# Shaping a minibinder for a calcineurin-like phosphoesterase

The target is a calcineurin-like phosphoesterase superfamily protein from Hyphomicrobiales: MTVWFTADTHFGHANIINYCRRPFASVEEMNAALIQRWNYYVQPEDTVFHLGDFAFHSKPRDMQSLLTQLHGKKILIWGNHDHSMTRKLPQWEQVIQFLEVQLGDFHLTLCHYPLRTWAGQRRGGIHLHGHCHATLPDRIPGSLDVGVDGVADFRPLTLIEAASYALAPA

The starting binder has 83 residues: MASIEELLAEARRAYLESAGAPSDDPLAYAIAYFIVYLAKRRGLGPERLGERLQEIVRRGEITRSVARRIRRFFRERGVPVRD

Backbone model:
């Protein structure tokens, strides 16, 4: 069982393709690619923390179908575009805006927004976030934007991968 | 064989030189840095780095391609690593 982190998938959000220069010709192509990359790596027994801005579908049934297609137990750390319809979907294992958690050797602070400080920052505590679509200059050591726009093949990152990037020198 | 301090500095350099590249190089060097960083915090010598890498590989937490790159980084600096 592996733990994964991702954010800012923006399923169903056609305009994000141009805003973030995602290499897709249509929202349908983007959605299919993001699902394929997720399911290629994430196994059904794994856990995925999604750090917000999940999807922009207008109908609950489309959102439920999406979550059913995606492998793993899914925990939502909701962001500014995760409205009531998204947050109430029964397929989420947990829905929360802010989470401090110990996972293995790692103290994690999970929030959609980038924090300037967090618990344990000077002692190896890690902050994972989204929101910024890989646009923040000068990454703060110990923090990482796990949004798909900062990952070469738009996939979730494992805990080791995310921690390694977060603790890498700035 | 390079010391832990030398390995940490060299992994830092490799990561920074590859940062922003459209490849898996930054990830491989970030993980190499992380492995060395944890060994340093635990007071372990460079001879133990291969064991840590094997544990990560066995748990399926990185791809074989990334693992091969990390092994090459260590071997080039005299650190024993095995498949």
């Amino acid at each position: 069982m592996t733990v994964w982190f991702t954010a800012d998938t923006h399923f169903g959000h056609a305009n994000i393709i141009n805003y973030c220069r995602r290499p897709f010709a249509s929202v349908e192509e983007m959605n299919a690619a993001l699902i394929q990359r997720w399911n290629y790596y994430v196994q059904p027994e794994d856990t995925v923390f999604h750090l917000g801005d999940f999807a922009f579908h207008s109908k609950p049934r489309d959102m439920q179908s999406l979550l059913t297609q995606l492998h793993g137990k899914k925990i939502l750390i909701w962001g500014n575009h995760d409205h009531s319809m998204t947050r109430k979907l029964p397929q989420w294992e947990q829905v929360i805006q802010f989470l401090e958690v110990q996972l293995g050797d790692f103290h994690l602070t999970l929030c959609h927004y980038p924090l300037r400080t967090w618990a344990g920052q000077r002692r190896g505590g890690i902050h994972l976030h989204g929101h910024c679509h890989a646009t923040l200059p000068d990454r703060i050591p110990g923090s990482l934007d796990v949004g798909v726009d900062g990952v070469a093949d738009f996939r979730p990152l494992t805990l080791i991968e995310a921690a390694s990037y977060a603790l890498a020198p700035a | 064989m390079a010391s832990i301090e030398e390995l940490l500095a060299e992994a830092r350099r490799a990561y920074l030189e590859s940062a922003g590249a459209p490849s898996d190089d930054p990830l491989a060097y970030a993980i190499a840095y992380f492995i060395v960083y944890l060994a340093k915090r635990r007071g372990l010598g460079p001879e133990r780095l291969g064991e840590r890498l094997q544990e990560i590989v066995r748990r399926g937490e990185i791809t074989r391609s990334v693992a091969r790159r990390i092994r090459r980084f260590f071997r080039e600096r005299g650190v024993p690593v095995r498949d």

The site lies mainly along the target's last helix and tail. Binder helix 2 rests Leu27, Ala30, Ile31 and Phe34 on a surface that includes target Ile160, Glu161, Ser164 and Tyr165. Binder helix 1 reaches target Pro169, and the binder's Arg42 forms a salt bridge with target Asp105.

All structures and effects on binding here come from a prediction model, not from experiment. Each design modifies the incumbent, the best design so far. Residues belong to the binder unless marked as the target's.

## 1. Arg12→Trp and Ala30→Asn

Problem: Arg12 lies against target Pro169, and Ala30 against target Ser164 and Tyr165. How do tryptophan and asparagine fare there?

Solution: Predicted binding is greatly reduced, and the model cannot place the binder reliably. Asparagine may crowd the closely spaced helices, though either substitution could be responsible.

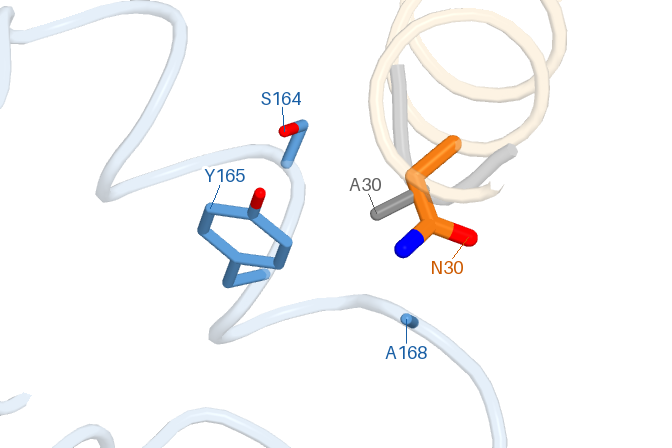
Ala30→Asn, with the old side chain gray, the new one orange, and target Ser164, Tyr165 and Ala168 blue. The close-ups each come from a single predicted structure, whose polar contacts are dashed; the text follows the consensus of the predictions, so the two can differ.

## 2. Ala2→Leu and Ile31→Val

Problem: Ala2 has no lasting target contact, while Ile31 touches target Ser164. What follows from enlarging one and trimming the other?

Solution: This design is far superior by the score and becomes the incumbent. Val31 meets target Glu161 as well as Ser164, and Asp24 gains a salt bridge to target Arg155. The shorter side chain plausibly lets helix 2 settle differently, but its effect is not isolated.

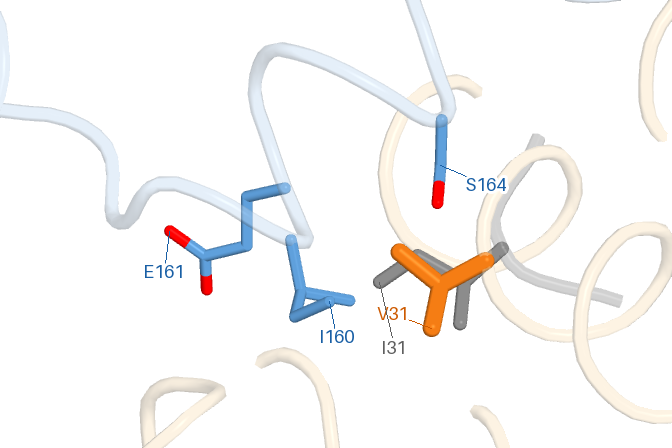
Ile31→Val beside target Ile160, Glu161 and Ser164.

## 3. Asp24→Gly and Ile62→Asn

Problem: Asp24 pairs with target Arg155, and loop residue Ile62 leans on target Ile160 and Glu161. What do these replacements do?

Solution: They are expected to hurt badly, and no dependable pose emerges. Glycine cannot form the salt bridge, and asparagine probably suits the nonpolar contact poorly.

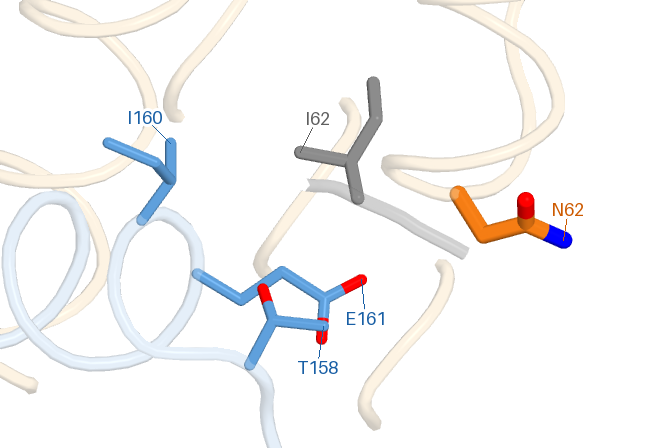
Ile62→Asn, overlaid on the earlier pose, with target Thr158, Ile160 and Glu161.

## 4. Asp24→Thr and Val31→Arg

Problem: Asp24 bridges to target Arg155, and Val31 touches target Glu161 and Ser164. How does shifting the charges play out?

Solution: The design is much less likely to bind, by the model, and its placement is uncertain. Arginine may be too bulky despite the nearby glutamate, and threonine lacks aspartate's charge.

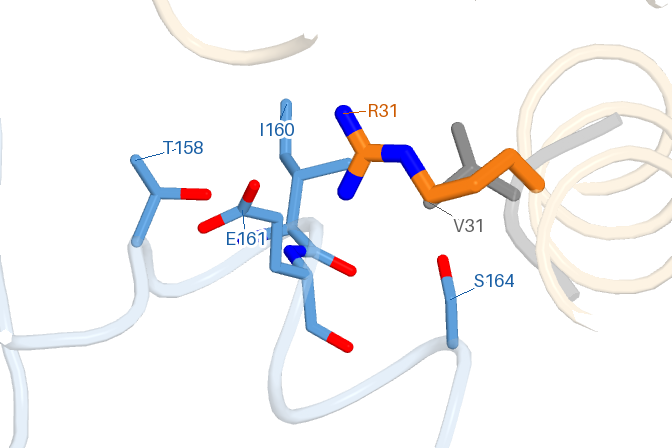
Val31→Arg with target Thr158, Ile160, Glu161 and Ser164.

## 5. Phe34→Ala and Thr63→Ser

Problem: Phe34 contacts target Phe106 and Ser164. Loop residue Thr63 touches target Trp4 and Tyr41 and hydrogen-bonds to target Arg155 and Glu161. What happens when both shrink?

Solution: Predicted binding is improved, and both substitutions carry forward. Ala34 keeps target Ser164, while Ser63 disengages and Asp24 loses its salt bridge. The binder shifts, bringing Tyr37 against target Gly124 and Leu167, and this new seating may outweigh the losses.

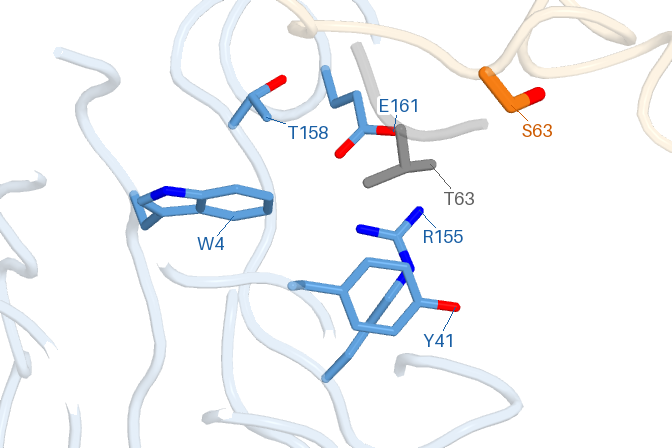
Thr63→Ser with target Trp4, Tyr41, Arg155 and Glu161.

## 6. Arg41→Lys and Glu61→Phe

Problem: Arg41, on helix 2, hydrogen-bonds to the backbone of target Arg123. Loop residue Glu61 touches target Ile160 and bonds through its backbone to target Thr158. How do lysine and phenylalanine compare?

Solution: The pair is predicted to be deleterious. Lys41 still touches target Arg123, and Phe61 meets target Leu159 and Ile160, but both hydrogen bonds vanish, which may cost more than the packing returns.

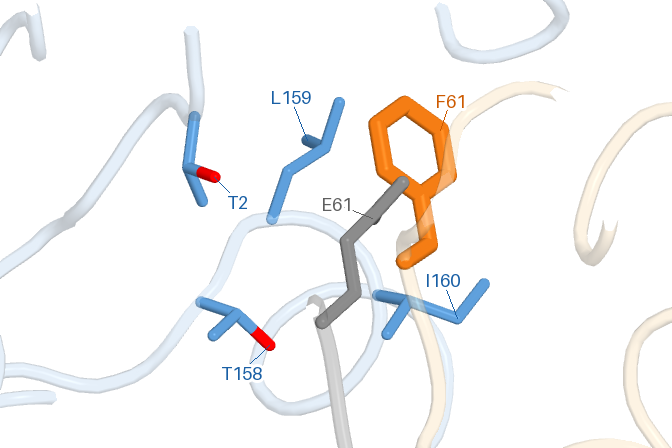
Glu61→Phe near target Thr158, Leu159 and Ile160.

## 7. Arg41→Trp and Glu61→Val

Problem: The same residues engage target Arg123, Thr158 and Ile160. What if both become hydrophobic?

Solution: The result is far inferior by the score. The binder moves and neither new residue holds a contact, suggesting that this pair fits the incumbent's pose poorly.

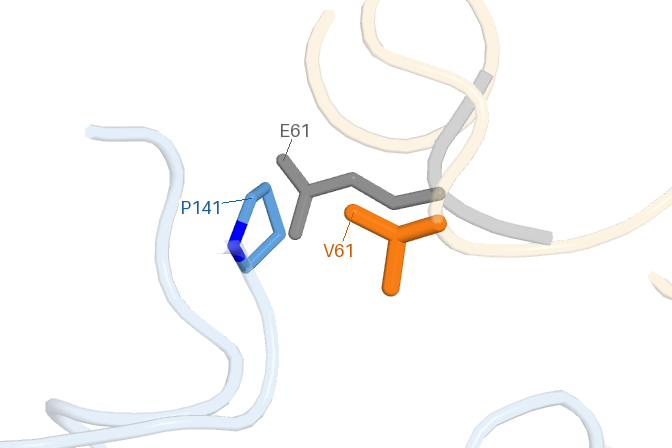
Glu61→Val, with the old binder overlaid on the new pose, near target Pro141.

## 8. Ala34→Arg and Glu61→Ala

Problem: Ala34 faces target Ser164, and Glu61 meets target Thr158 and Ile160. What comes of lengthening the first and shortening the second?

Solution: Predicted binding is sharply reduced, with no trustworthy pose. Arginine may not fit in the shifted interface, though Ala61 could also contribute.

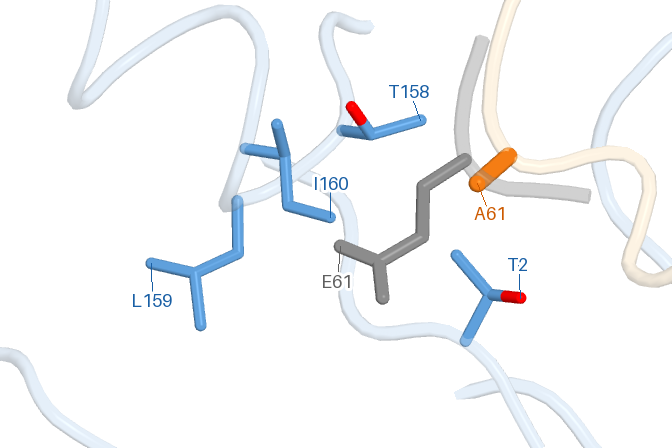
Glu61→Ala near target Thr158, Leu159 and Ile160.

## 9. Leu27→Met and Glu61→Asp

Problem: Leu27 covers target Glu161 and Tyr165, while Glu61 sits at target Thr158 and Ile160. Do conservative substitutions matter here?

Solution: They are predicted to be neutral, so the incumbent stays. Met27 keeps the same partners. Asp61 retains the backbone bond and trades packing on target Ile160 for a hydrogen bond to target Thr2, apparently an even exchange.

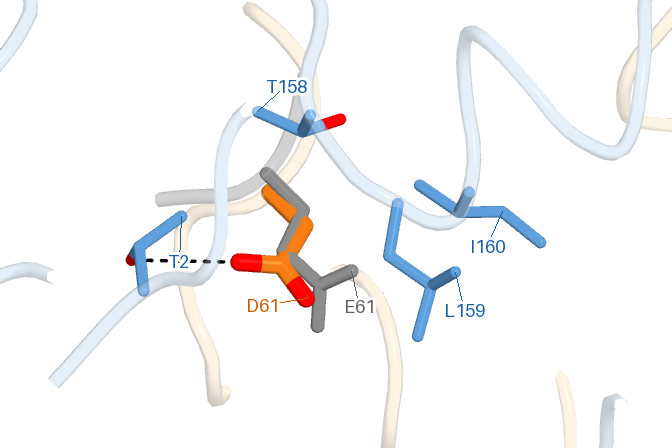
Glu61→Asp with target Thr2, Thr158 and Ile160.

## 10. Arg12→His and Tyr15→Arg

Problem: Both helix 1 residues touch target Pro169, and Tyr15 also meets target Ala168. How does the tail receive new partners?

Solution: The change is expected to hurt. His12 stays on the proline, while Arg15 keeps target Ala168 but bonds to the proline's backbone instead of packing against it. Aromatic rings suit proline, so losing tyrosine may be the cost.

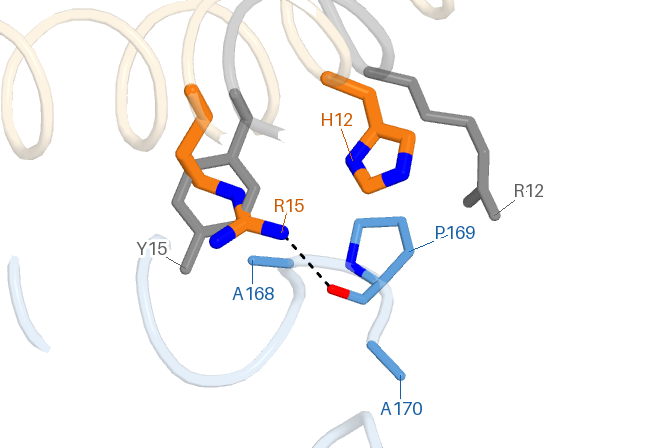
Tyr15→Arg and Arg12→His beside target Ala168, Pro169 and Ala170.

## 11. Arg58→Glu and Arg59→Asn

Problem: On helix 3, Arg58 has no stable target partner and Arg59 only grazes target Thr2. Does their charge count?

Solution: Predicted binding is essentially unchanged, and neither substitution is kept. The new residues are just as peripheral, which probably explains it.

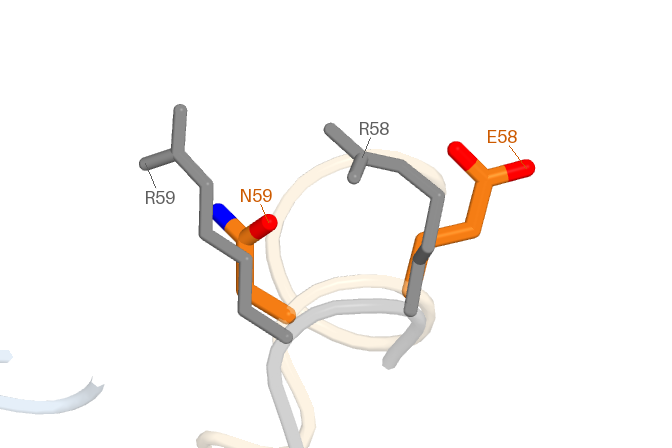
Arg59→Asn and Arg58→Glu, with no target residue near enough to draw.

## 12. Tyr37→Glu and Arg41→Trp

Problem: Tyr37 lies against target Gly124 and Leu167 and bonds to the glycine's backbone, as Arg41 does to that of target Arg123. What do glutamate and tryptophan offer?

Solution: The design is inferior by the score. Glu37 merely brushes target Leu167, and Trp41 rests on target Arg123 without a hydrogen bond, likely loosening the hold on this loop.

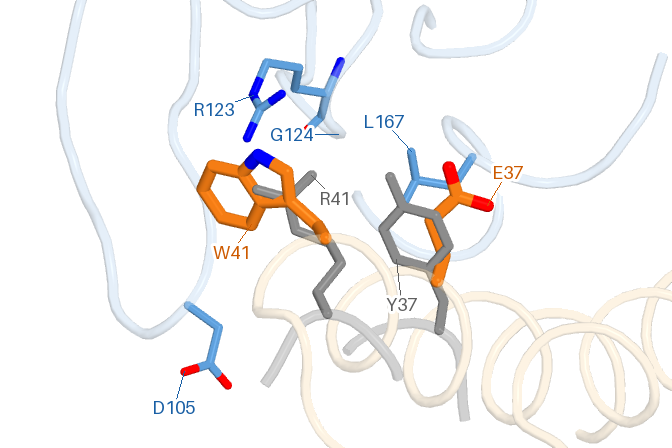
Arg41→Trp and Tyr37→Glu with target Arg123, Gly124 and Leu167.

## 13. Arg41→Leu and Glu61→Ser

Problem: Arg41 and Glu61 hydrogen-bond to target Arg123 and Thr158, respectively. Where do leucine and serine leave the design?

Solution: It is about level by the score, and the incumbent remains. Both bonds disappear, but packing on target Arg123 and Ile160 survives. Leu38 reaches target Leu167 and Arg42 bonds to the backbone of target Asp105, perhaps compensating.

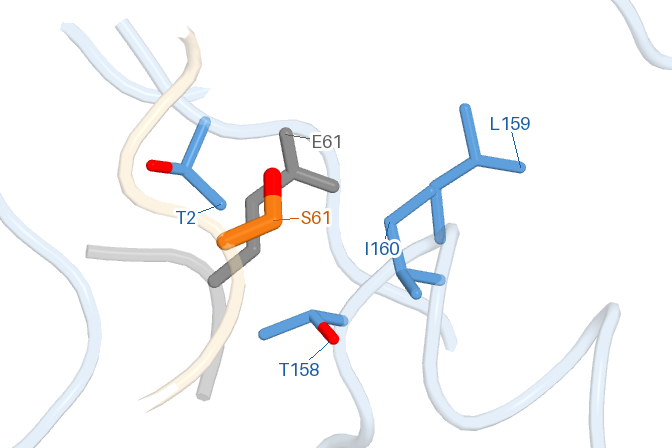
Glu61→Ser near target Thr158, Leu159 and Ile160.

## 14. Leu16→Ile and Arg41→Thr

Problem: Leu16 skims target Pro169 and Ala170, and Arg41 reaches target Arg123. What effect do two β-branched residues have?

Solution: Binding is less likely, by the model. Ile16 settles on target Pro169, but Thr41 loses touch with the target, probably because it is too short.

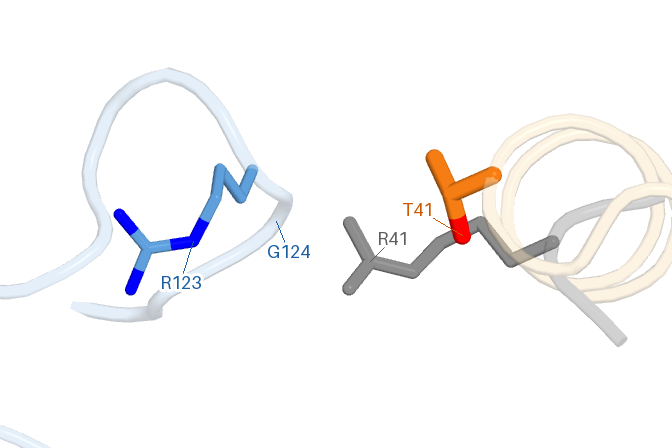
Arg41→Thr with target Arg123 and Gly124.

## 15. Ala30→Ser and Arg41→Tyr

Problem: Ala30 sits against target Ser164, and Arg41 bonds to target Arg123. How do hydroxyl-bearing side chains do?

Solution: They are predicted to be strongly deleterious. Both keep their neighbors, although position 41 loses its hydrogen bond. The contacts do not explain so large a drop.

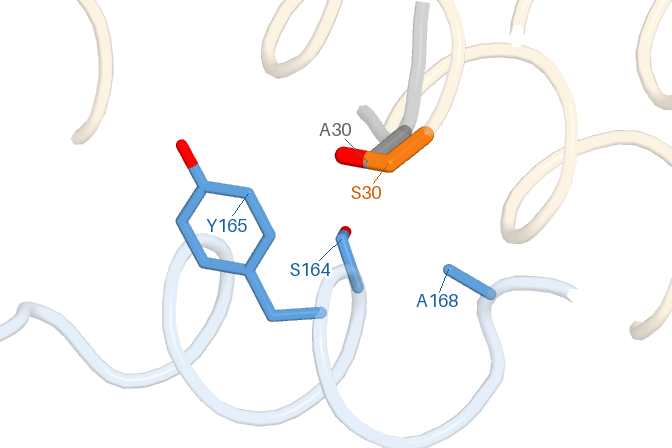
Ala30→Ser beside target Ser164, Tyr165 and Ala168.

## 16. Ser23→Pro and Arg52→Lys

Problem: Ser23, early in helix 2, has no persistent target contact. Arg52, on helix 3, forms a salt bridge with target Asp105. What do proline and lysine change?

Solution: They are expected to help, and this design becomes the incumbent. Pro23 lightly touches target Tyr165, and Lys52 keeps the bridge, although Glu55 now sits near that same aspartate. The contacts offer no clear reason, but proline may steady the start of the helix.

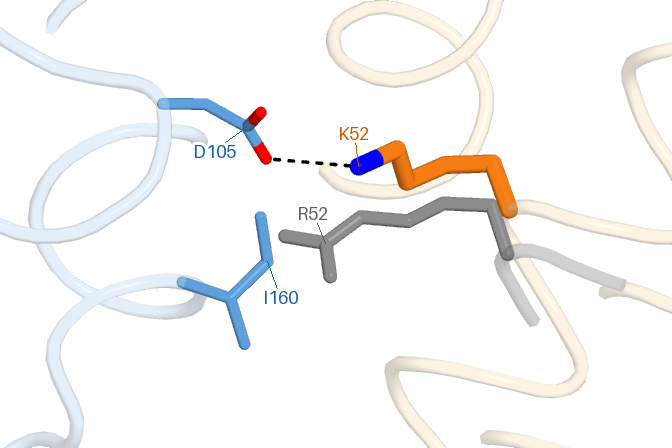
Arg52→Lys with target Asp105 and Ile160.

## 17. Tyr37→Arg and Glu61→Ile

Problem: Tyr37 spans target Gly124 and Leu167, and Glu61 now hydrogen-bonds to target Thr158 and the backbone of target Ile160. How do arginine and isoleucine compare?

Solution: Predicted binding is greatly reduced. Arg37 hardly reaches its partners, and Ile61 touches its own without hydrogen bonds. Leu38 and Arg42 also stop packing against target Asp105, suggesting a wider loosening.

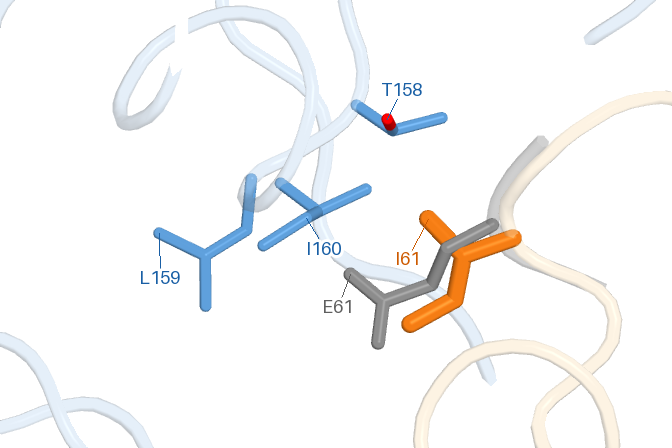
Glu61→Ile near target Thr158, Leu159 and Ile160.

## 18. Ala30→Ser and Arg41→Met

Problem: Ala30 still faces target Ser164, and Arg41 target Arg123. What happens when serine is paired with methionine?

Solution: The design is far inferior by the score and has no reliable pose. Every design replacing Ala30 fares much worse, hinting at a tight spot unsuited to larger, polar groups, though none changes it alone.

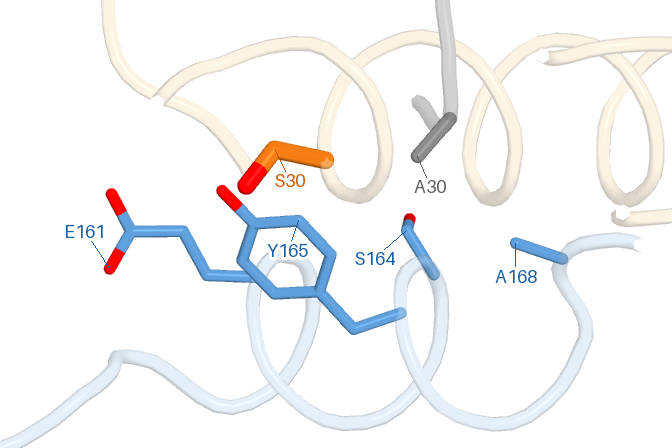
Ala30→Ser, overlaid on the earlier pose, with target Glu161, Ser164 and Tyr165.

## What the target wants

Design 16 is the best overall and far superior to the start by the score. It carries Ala2→Leu, Ser23→Pro, Ile31→Val, Phe34→Ala, Arg52→Lys and Thr63→Ser, and its interface is confidently predicted.

Its sequence is: MLSIEELLAEARRAYLESAGAPPDDPLAYAVAYAIVYLAKRRGLGPERLGEKLQEIVRRGEISRSVARRIRRFFRERGVPVRD

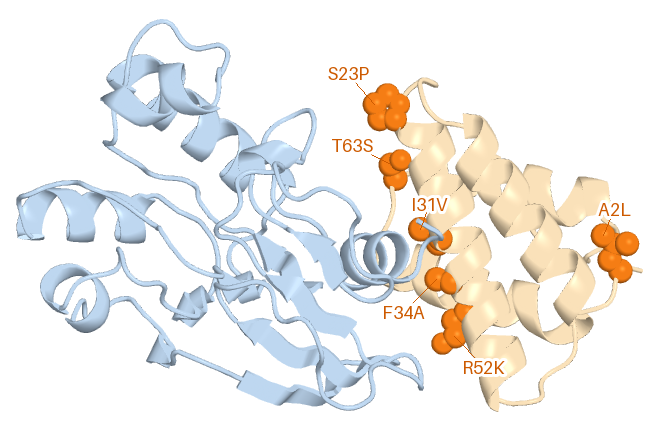
The final complex, with the target pale blue, the binder pale orange and the side chains that differ from the start as orange spheres.

Because substitutions come in pairs, lessons about single positions are inferences. The predictions favor small side chains where helix 2 crosses target Ser164: alanine at 30 and 34, with valine at 31. Around them, they favor nonpolar packing, with leucine or methionine at 27 on target Tyr165, Ile56 on target Ile160, and Tyr15 and Tyr33 on target Pro169.

At the edges, the preferred design uses Tyr37 and Arg41 to hydrogen-bond to the backbone of target Gly124 and Arg123, and positive charges at 42 and 52 to meet target Asp105. Position 61 does best with a polar residue, whether glutamate, aspartate or serine.

The predictions argue against polar residues at 30, arginine at 31 or 34, hydrophobic residues at 61, and giving up Tyr15 or Tyr37. They also favor keeping Arg41, since only its replacement by leucine, alongside Ser61, comes out even.